Fitting a nanobody to ribosomal protein bS6

How can a binder cover an exposed patch of greasy and aromatic side chains while satisfying the charged groups around it? That is the problem posed by a β-sheet face of small ribosomal subunit protein bS6 from Actinomycetota. The structures here are modelled, and every effect on binding comes from calculation rather than experiment.

Target sequence: MRNYELVVIFDPTLEEEALEKELSKITSLIEKEKCIVSNVDKWGIRRLAYPIKKQESGYYVVIYFEGNKDIISELDRINKINDKILRHLIVKSDES

Starting nanobody: QVQLVESGGGSVQAGGSLRLSCAASGYTSSIRQFGWFRQAPGKEREGVAALWILLDLIYYADSVKGRFTVSLDNAKNTVYLQMNSLKPEDTALYYCAASSRFYPIERMPSGISYWGQGTQVTVSA

Residues are numbered sequentially along each chain, not by an antibody scheme. Every swap is in the binder, and each mutant is built from and compared with the template, the best design so far.

Mutant 1. Arg101→Gly + Phe102→Tyr + Arg107→Ile all fall in CDR3. Arg101 grazes the target's Glu5 and Tyr64, Phe102 rests on its Val7 and Trp43, and Arg107 pairs with its Asp41. Is the mutant predicted to retain less affinity than the template? Result: Yes, it retains less in the model and is set aside. No reliable pose emerges, so blame cannot be divided among the swaps.

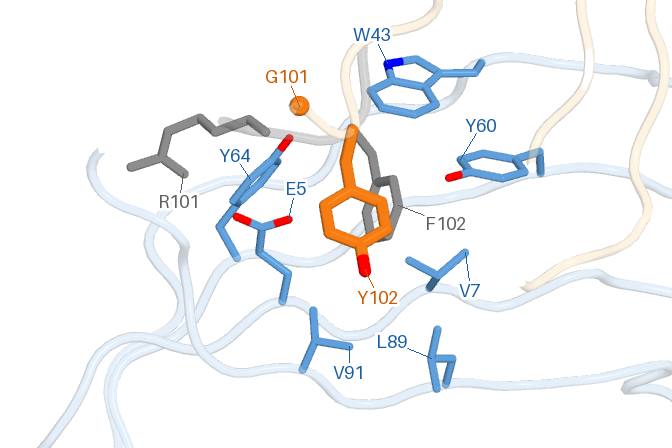
Phe102→Tyr and Arg101→Gly near the target's Glu5, Val7, Trp43 and Tyr64, with old side chains gray, new ones orange and target residues blue. Here and below, any dashes link polar atoms that lie close in one sampled model; the text counts only contacts that most of the models share.

Mutant 2. Leu54→Ile + Arg101→Leu alter CDR2 and CDR3. Leu54 lies against the target's Leu89 and hydrogen-bonds through its backbone to the target's Arg87; Arg101 makes only glancing contact. Would you expect these swaps to help engagement? Result: No, they should hinder it, and the template stays. The placement is uncertain, though isoleucine's branching near the backbone might disturb the fit.

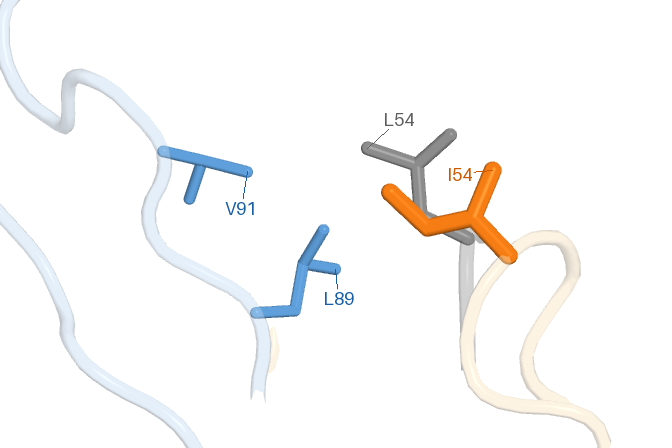
Leu54→Ile beside the target's Leu89 and Val91.

Mutant 3. Arg32→Ser + Leu57→Asn + Tyr103→Arg span all three CDRs. Arg32 hydrogen-bonds to the backbone of the target's Lys92, Leu57 covers its Trp43, Arg46 and Tyr60, and Tyr103 brushes its Trp43. Would one anticipate a drop in predicted binding? Result: Yes, weaker binding is predicted, and the swaps are dropped. The model gives no trustworthy arrangement; polar asparagine may be a poor cover for aromatic rings.

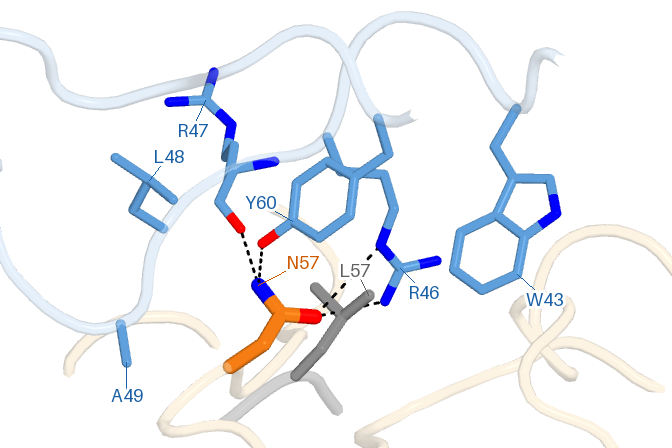
Leu57→Asn near the target's Trp43, Arg46 and Tyr60.

Mutant 4. Arg32→Lys + Arg101→Gln + Arg107→Gln replace the arginines that reach the target's Lys92 backbone, Glu5 and Asp41, respectively. Does predicted affinity fall below the template's? Result: Yes, it is computed to fall, so the template stands. Losing positive charge near acidic groups could matter, but the pose is too doubtful to tell.

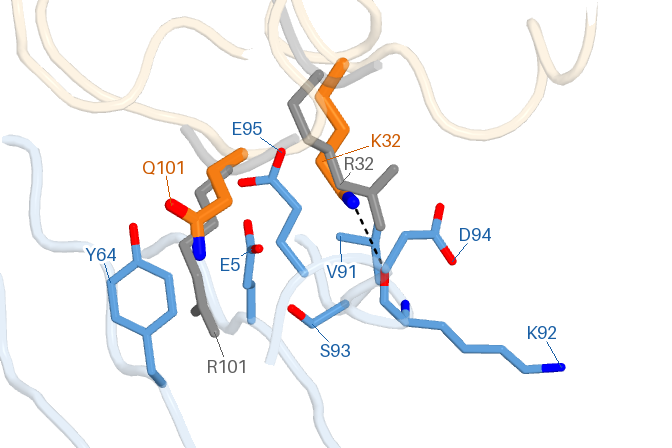
Arg32→Lys and Arg101→Gln near the target's Glu5, Tyr64 and Lys92.

Mutant 5. Trp52→Phe + Leu55→Trp + Glu106→Gln alter CDR2 and CDR3. Trp52 sits against the target's Trp43, Leu55 meets its Val7 and Tyr60, and Glu106 forms a salt bridge with its Arg46. Would you expect better engagement? Result: No, engagement should suffer, and nothing is kept. The binder finds no convincing position, perhaps because tryptophan needs more room than leucine.

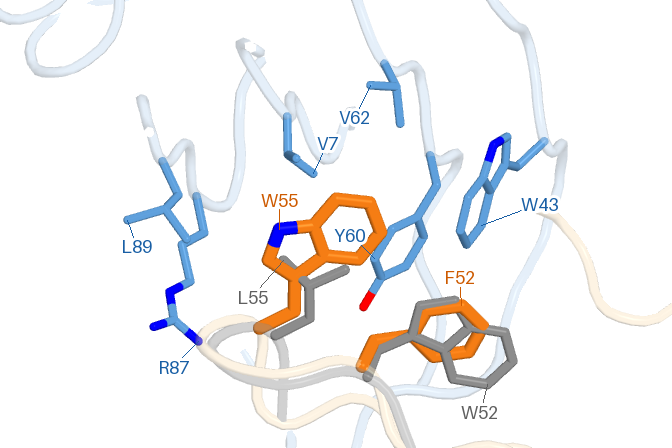
Leu55→Trp and Trp52→Phe near the target's Val7, Trp43 and Tyr60.

Mutant 6. Trp52→Arg + Arg107→Ser replace a ring touching the target's Trp43 and a charge paired with its Asp41. Is this mutant expected to bind less well than the template? Result: Yes, poorer binding is expected, and the template holds. No dependable complex is modelled; a new positive charge near the target's Arg46 may be unwelcome.

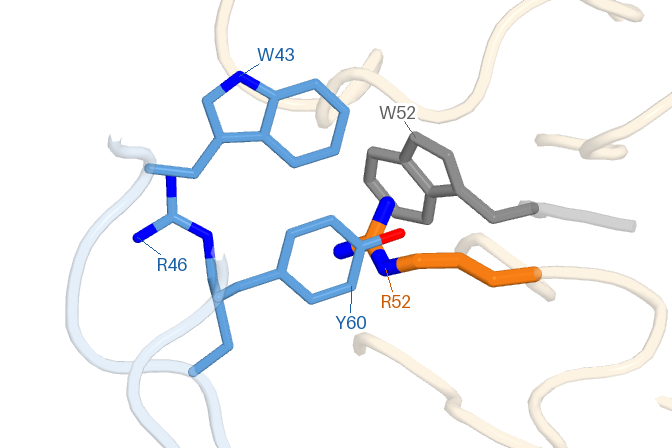
Trp52→Arg near the target's Trp43, Arg46 and Tyr60.

Mutant 7. Arg32→Tyr + Leu55→Phe + Asp56→Ser alter CDR1 and CDR2. Arg32 bonds to the target's Lys92 backbone, Leu55 touches its Val7 and Tyr60, and Asp56 hydrogen-bonds to its Tyr50 and pairs with its Arg87. Is less affinity predicted? Result: Yes, less is predicted, and the mutant is discarded. The pose is unresolved, leaving crowding at position 55 and lost polar bonds as possible causes.

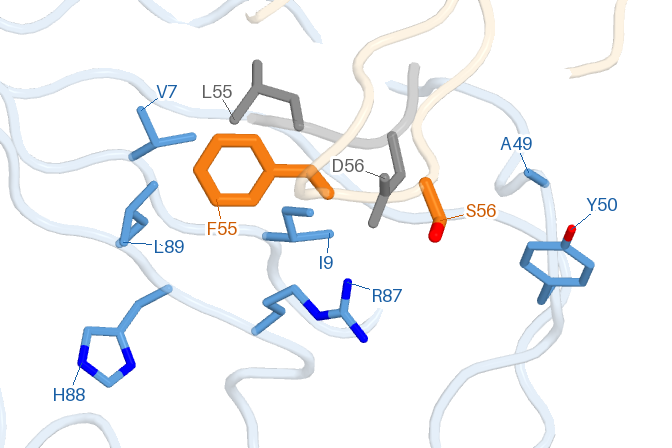
Leu55→Phe and Asp56→Ser near the target's Val7, Tyr50, Arg87 and Leu89.

Mutant 8. Trp52→Tyr alone changes the CDR2 ring that leans on the target's Trp43. Would you expect it to help the binder engage? Result: No, modelled engagement seems unaffected, and the template keeps tryptophan. Tyrosine meets the same target residue, apparently offering enough aromatic surface.

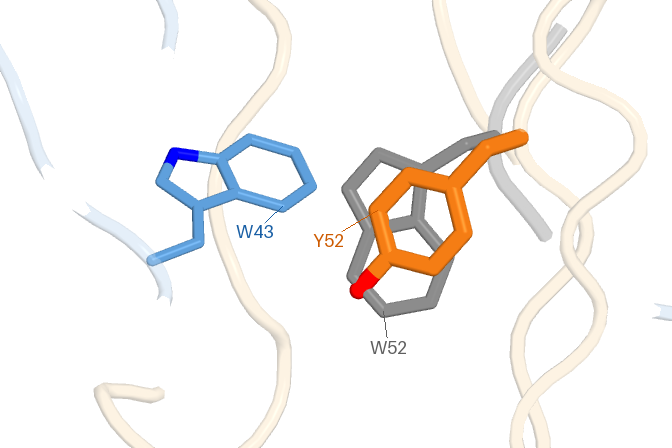
Trp52→Tyr against the target's Trp43.

Mutant 9. Tyr103→Leu replaces a CDR3 residue that only skims the target's Trp43. Would one anticipate its predicted binding to fall short of the template's? Result: No; much better binding is predicted, and this becomes the template. Leucine's contact is just as faint, and the binder's Asp56 loses its hydrogen bond and packing with the target's Tyr50. These contacts do not explain the gain.

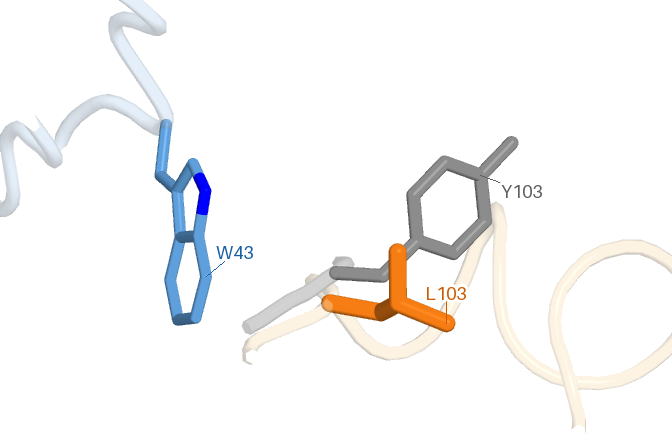
Tyr103→Leu near the target's Trp43.

Mutant 10. Ile58→Thr + Arg101→His + Pro104→Thr alter CDR2 and CDR3. Ile58 touches the target's Ala49, Pro104 rests on its Trp43, and Arg101 now has no lasting contact. Is the mutant predicted to retain less affinity? Result: No, it is predicted to hold more, and all three swaps carry forward. His101 packs against and hydrogen-bonds to the target's Glu5, Thr104 still meets its Trp43, and Thr58 lets go. The binder's Phe102 gains backbone hydrogen bonds to the target's Glu5 and Tyr64, plus contact with its Val62. Meanwhile, the binder's Arg32 loses a salt bridge to the target's Glu5, and its Leu55 and Asp56 lose backbone hydrogen bonds to the target's Tyr60 and Ala49. A better-seated CDR3 plausibly outweighs these losses, though no single swap can claim the credit.

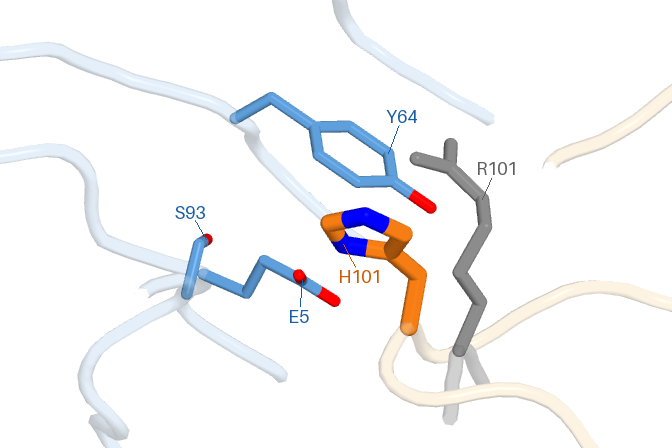
Arg101→His near the target's Glu5, Tyr64 and Ser93.

Mutant 11. Tyr27→Ile changes a CDR1 residue in fleeting contact with the target's Ser96. Would you expect it to aid engagement? Result: No, computed engagement is about the same, and the swap is left out. Isoleucine makes no persistent contact, suggesting that this edge contributes little.

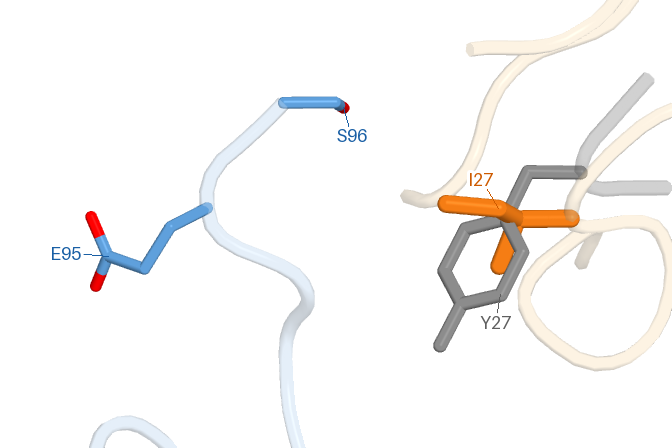
Tyr27→Ile near the target's Glu95 and Ser96.

Mutant 12. Leu55→Tyr + Arg107→Ile replace a leucine now nestled against the target's Val7 and Trp43 and an arginine paired with its Asp41. Would one anticipate poorer modelled binding? Result: Yes, far weaker binding is predicted, and the template is unchanged. No credible pose remains. Tryptophan, phenylalanine and tyrosine at position 55 all appear in mutants predicted to fare worse, hinting at limited room, although each comes with other swaps.

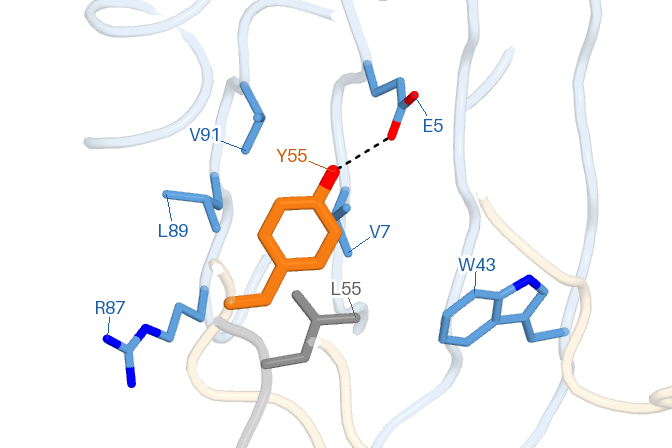
Leu55→Tyr among the target's Val7, Trp43, Leu89 and Val91.

Mutant 13. Pro109→Leu + Ile112→Asn change CDR3 residues with no regular target contact. Does this mutant have less predicted affinity than the template? Result: No, it holds more in the model and becomes the template. Neither new residue settles on the target, so contacts offer no explanation; an effect on loop shape is possible.

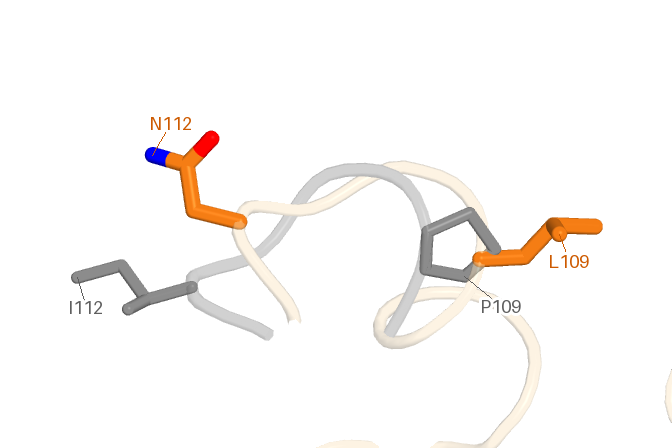
Pro109→Leu and Ile112→Asn, with no target residue close enough to draw.

Mutant 14. Gln33→Thr + Arg107→Gly alter CDR1 and CDR3. Gln33 has no stable target contact, while Arg107 presses against the target's Asp41 in a salt bridge. Would you expect the pair to help engagement? Result: Yes, it should help, and both swaps are kept. Neither new residue holds the target, but the binder's Phe102 gains packing against the target's Glu5. The salt bridge appears dispensable here, and the loop may settle better without it.

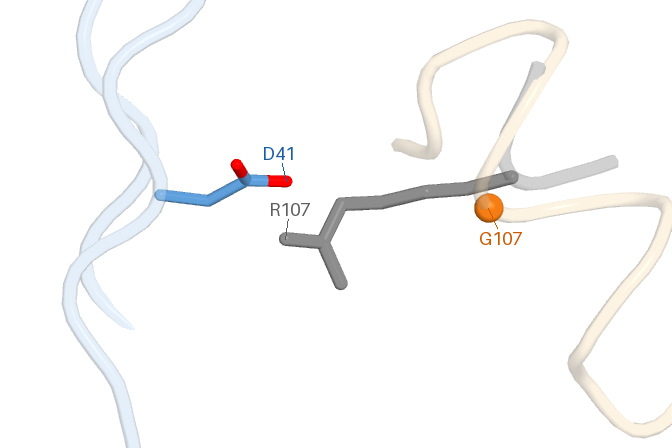
Arg107→Gly near the target's Asp41.

Mutant 15. Arg32→His + Thr104→Asn replace a CDR1 residue now just grazing the target's Val91 and Lys92 and a CDR3 residue lying on its Trp43. Would one anticipate a decline in computed binding? Result: No, comparable binding is predicted, and the template stays. His32 makes no lasting contact, Asn104 still meets the target's Trp43, and the binder's Leu55 picks up the target's Tyr60. Position 104 seems to accept several compact side chains.

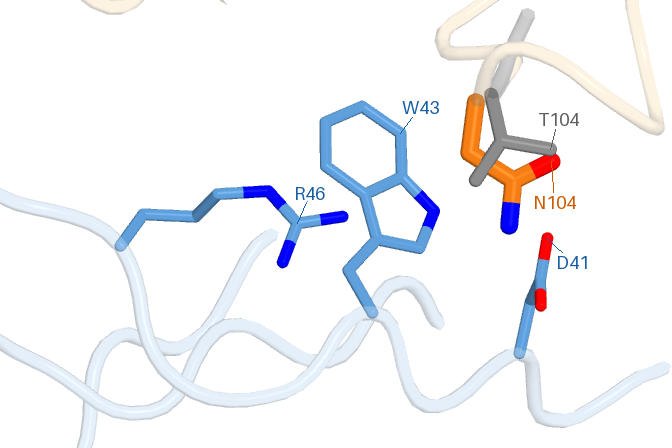
Thr104→Asn near the target's Asp41, Trp43 and Arg46.

Mutant 16. Trp52→Phe, now on its own, changes the CDR2 ring against the target's Trp43. Is it predicted to retain less affinity? Result: Yes, less is predicted, so tryptophan remains. Phenylalanine keeps that contact, but the binder's Leu55 loses the target's Trp43 and its Phe102 loses packing with the target's Glu5. Since tyrosine is tolerated in an earlier template, a larger ring or one with a polar group may better support its neighbours.

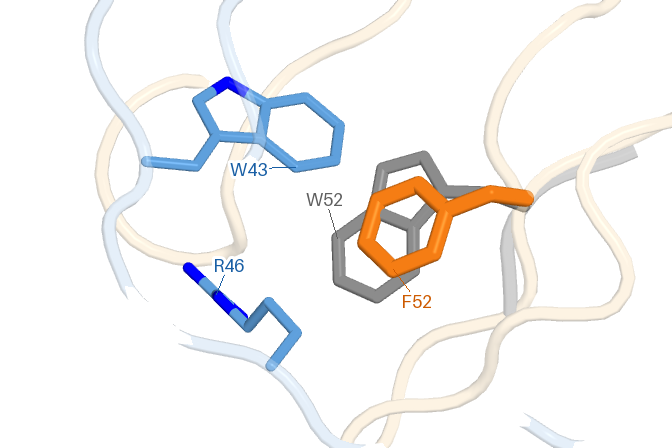
Trp52→Phe near the target's Trp43 and Arg46.

Mutant 17. Leu103→Tyr restores the original CDR3 residue where leucine lightly touches the target's Trp43 and Tyr64. Would you expect it to help engagement? Result: No, predicted engagement seems unaffected, and leucine stays. Tyrosine makes the same light contacts. Leucine's large earlier advantage therefore seems to depend on the surrounding sequence.

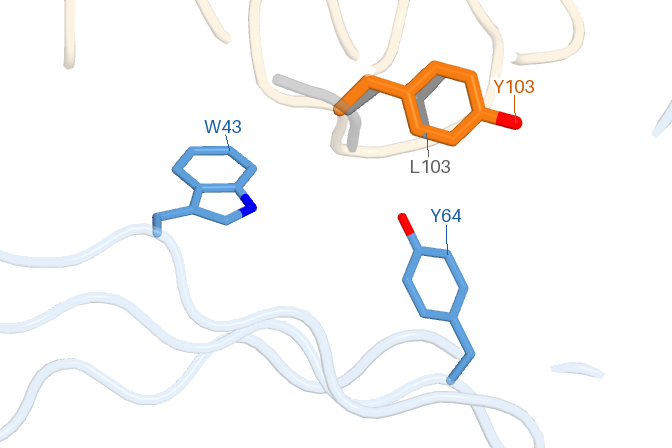
Leu103→Tyr near the target's Trp43 and Tyr64.

The best design is mutant 14, which has a confidently modelled interface and is predicted to bind far better than the start. It carries Gln33→Thr + Ile58→Thr + Arg101→His + Tyr103→Leu + Pro104→Thr + Arg107→Gly + Pro109→Leu + Ile112→Asn.

Final nanobody: QVQLVESGGGSVQAGGSLRLSCAASGYTSSIRTFGWFRQAPGKEREGVAALWILLDLTYYADSVKGRFTVSLDNAKNTVYLQMNSLKPEDTALYYCAASSHFLTIEGMLSGNSYWGQGTQVTVSA

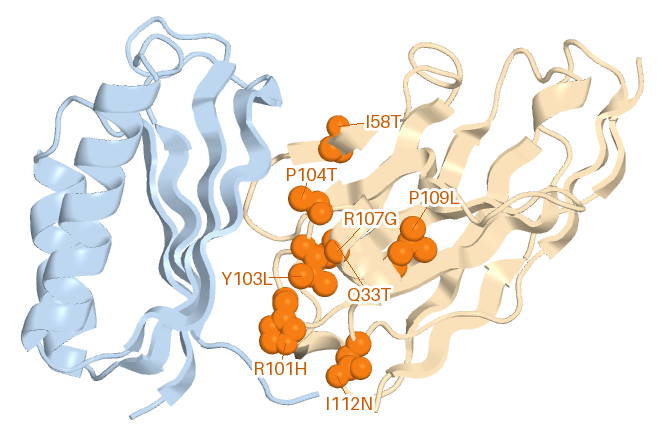
The final complex, with the target pale blue, the binder pale orange and side chains that differ from the start as orange spheres.

What does this target want? The predictions favor enclosing its Trp43 with the binder's Trp52, Leu55, Leu57, Phe102 and a compact residue at 104. Phe102 is central, also covering the target's Val7, Val62 and Val91 and bonding through its backbone to the target's Glu5 and Tyr64. Beside it, the binder's His101 supplies a hydrogen bond to the target's Glu5. The binder's Leu54 holds the other flank, packing against the target's Leu89 and offering a backbone bond to its Arg87.

The predictions favor tryptophan, or possibly tyrosine, over phenylalanine at binder position 52. More tentatively, since the swaps come in combinations, they argue against arginine at 52, isoleucine at 54, aromatic rings at 55 and asparagine at 57. Close packing and well-placed hydrogen bonds appear to matter more than salt bridges at the rim.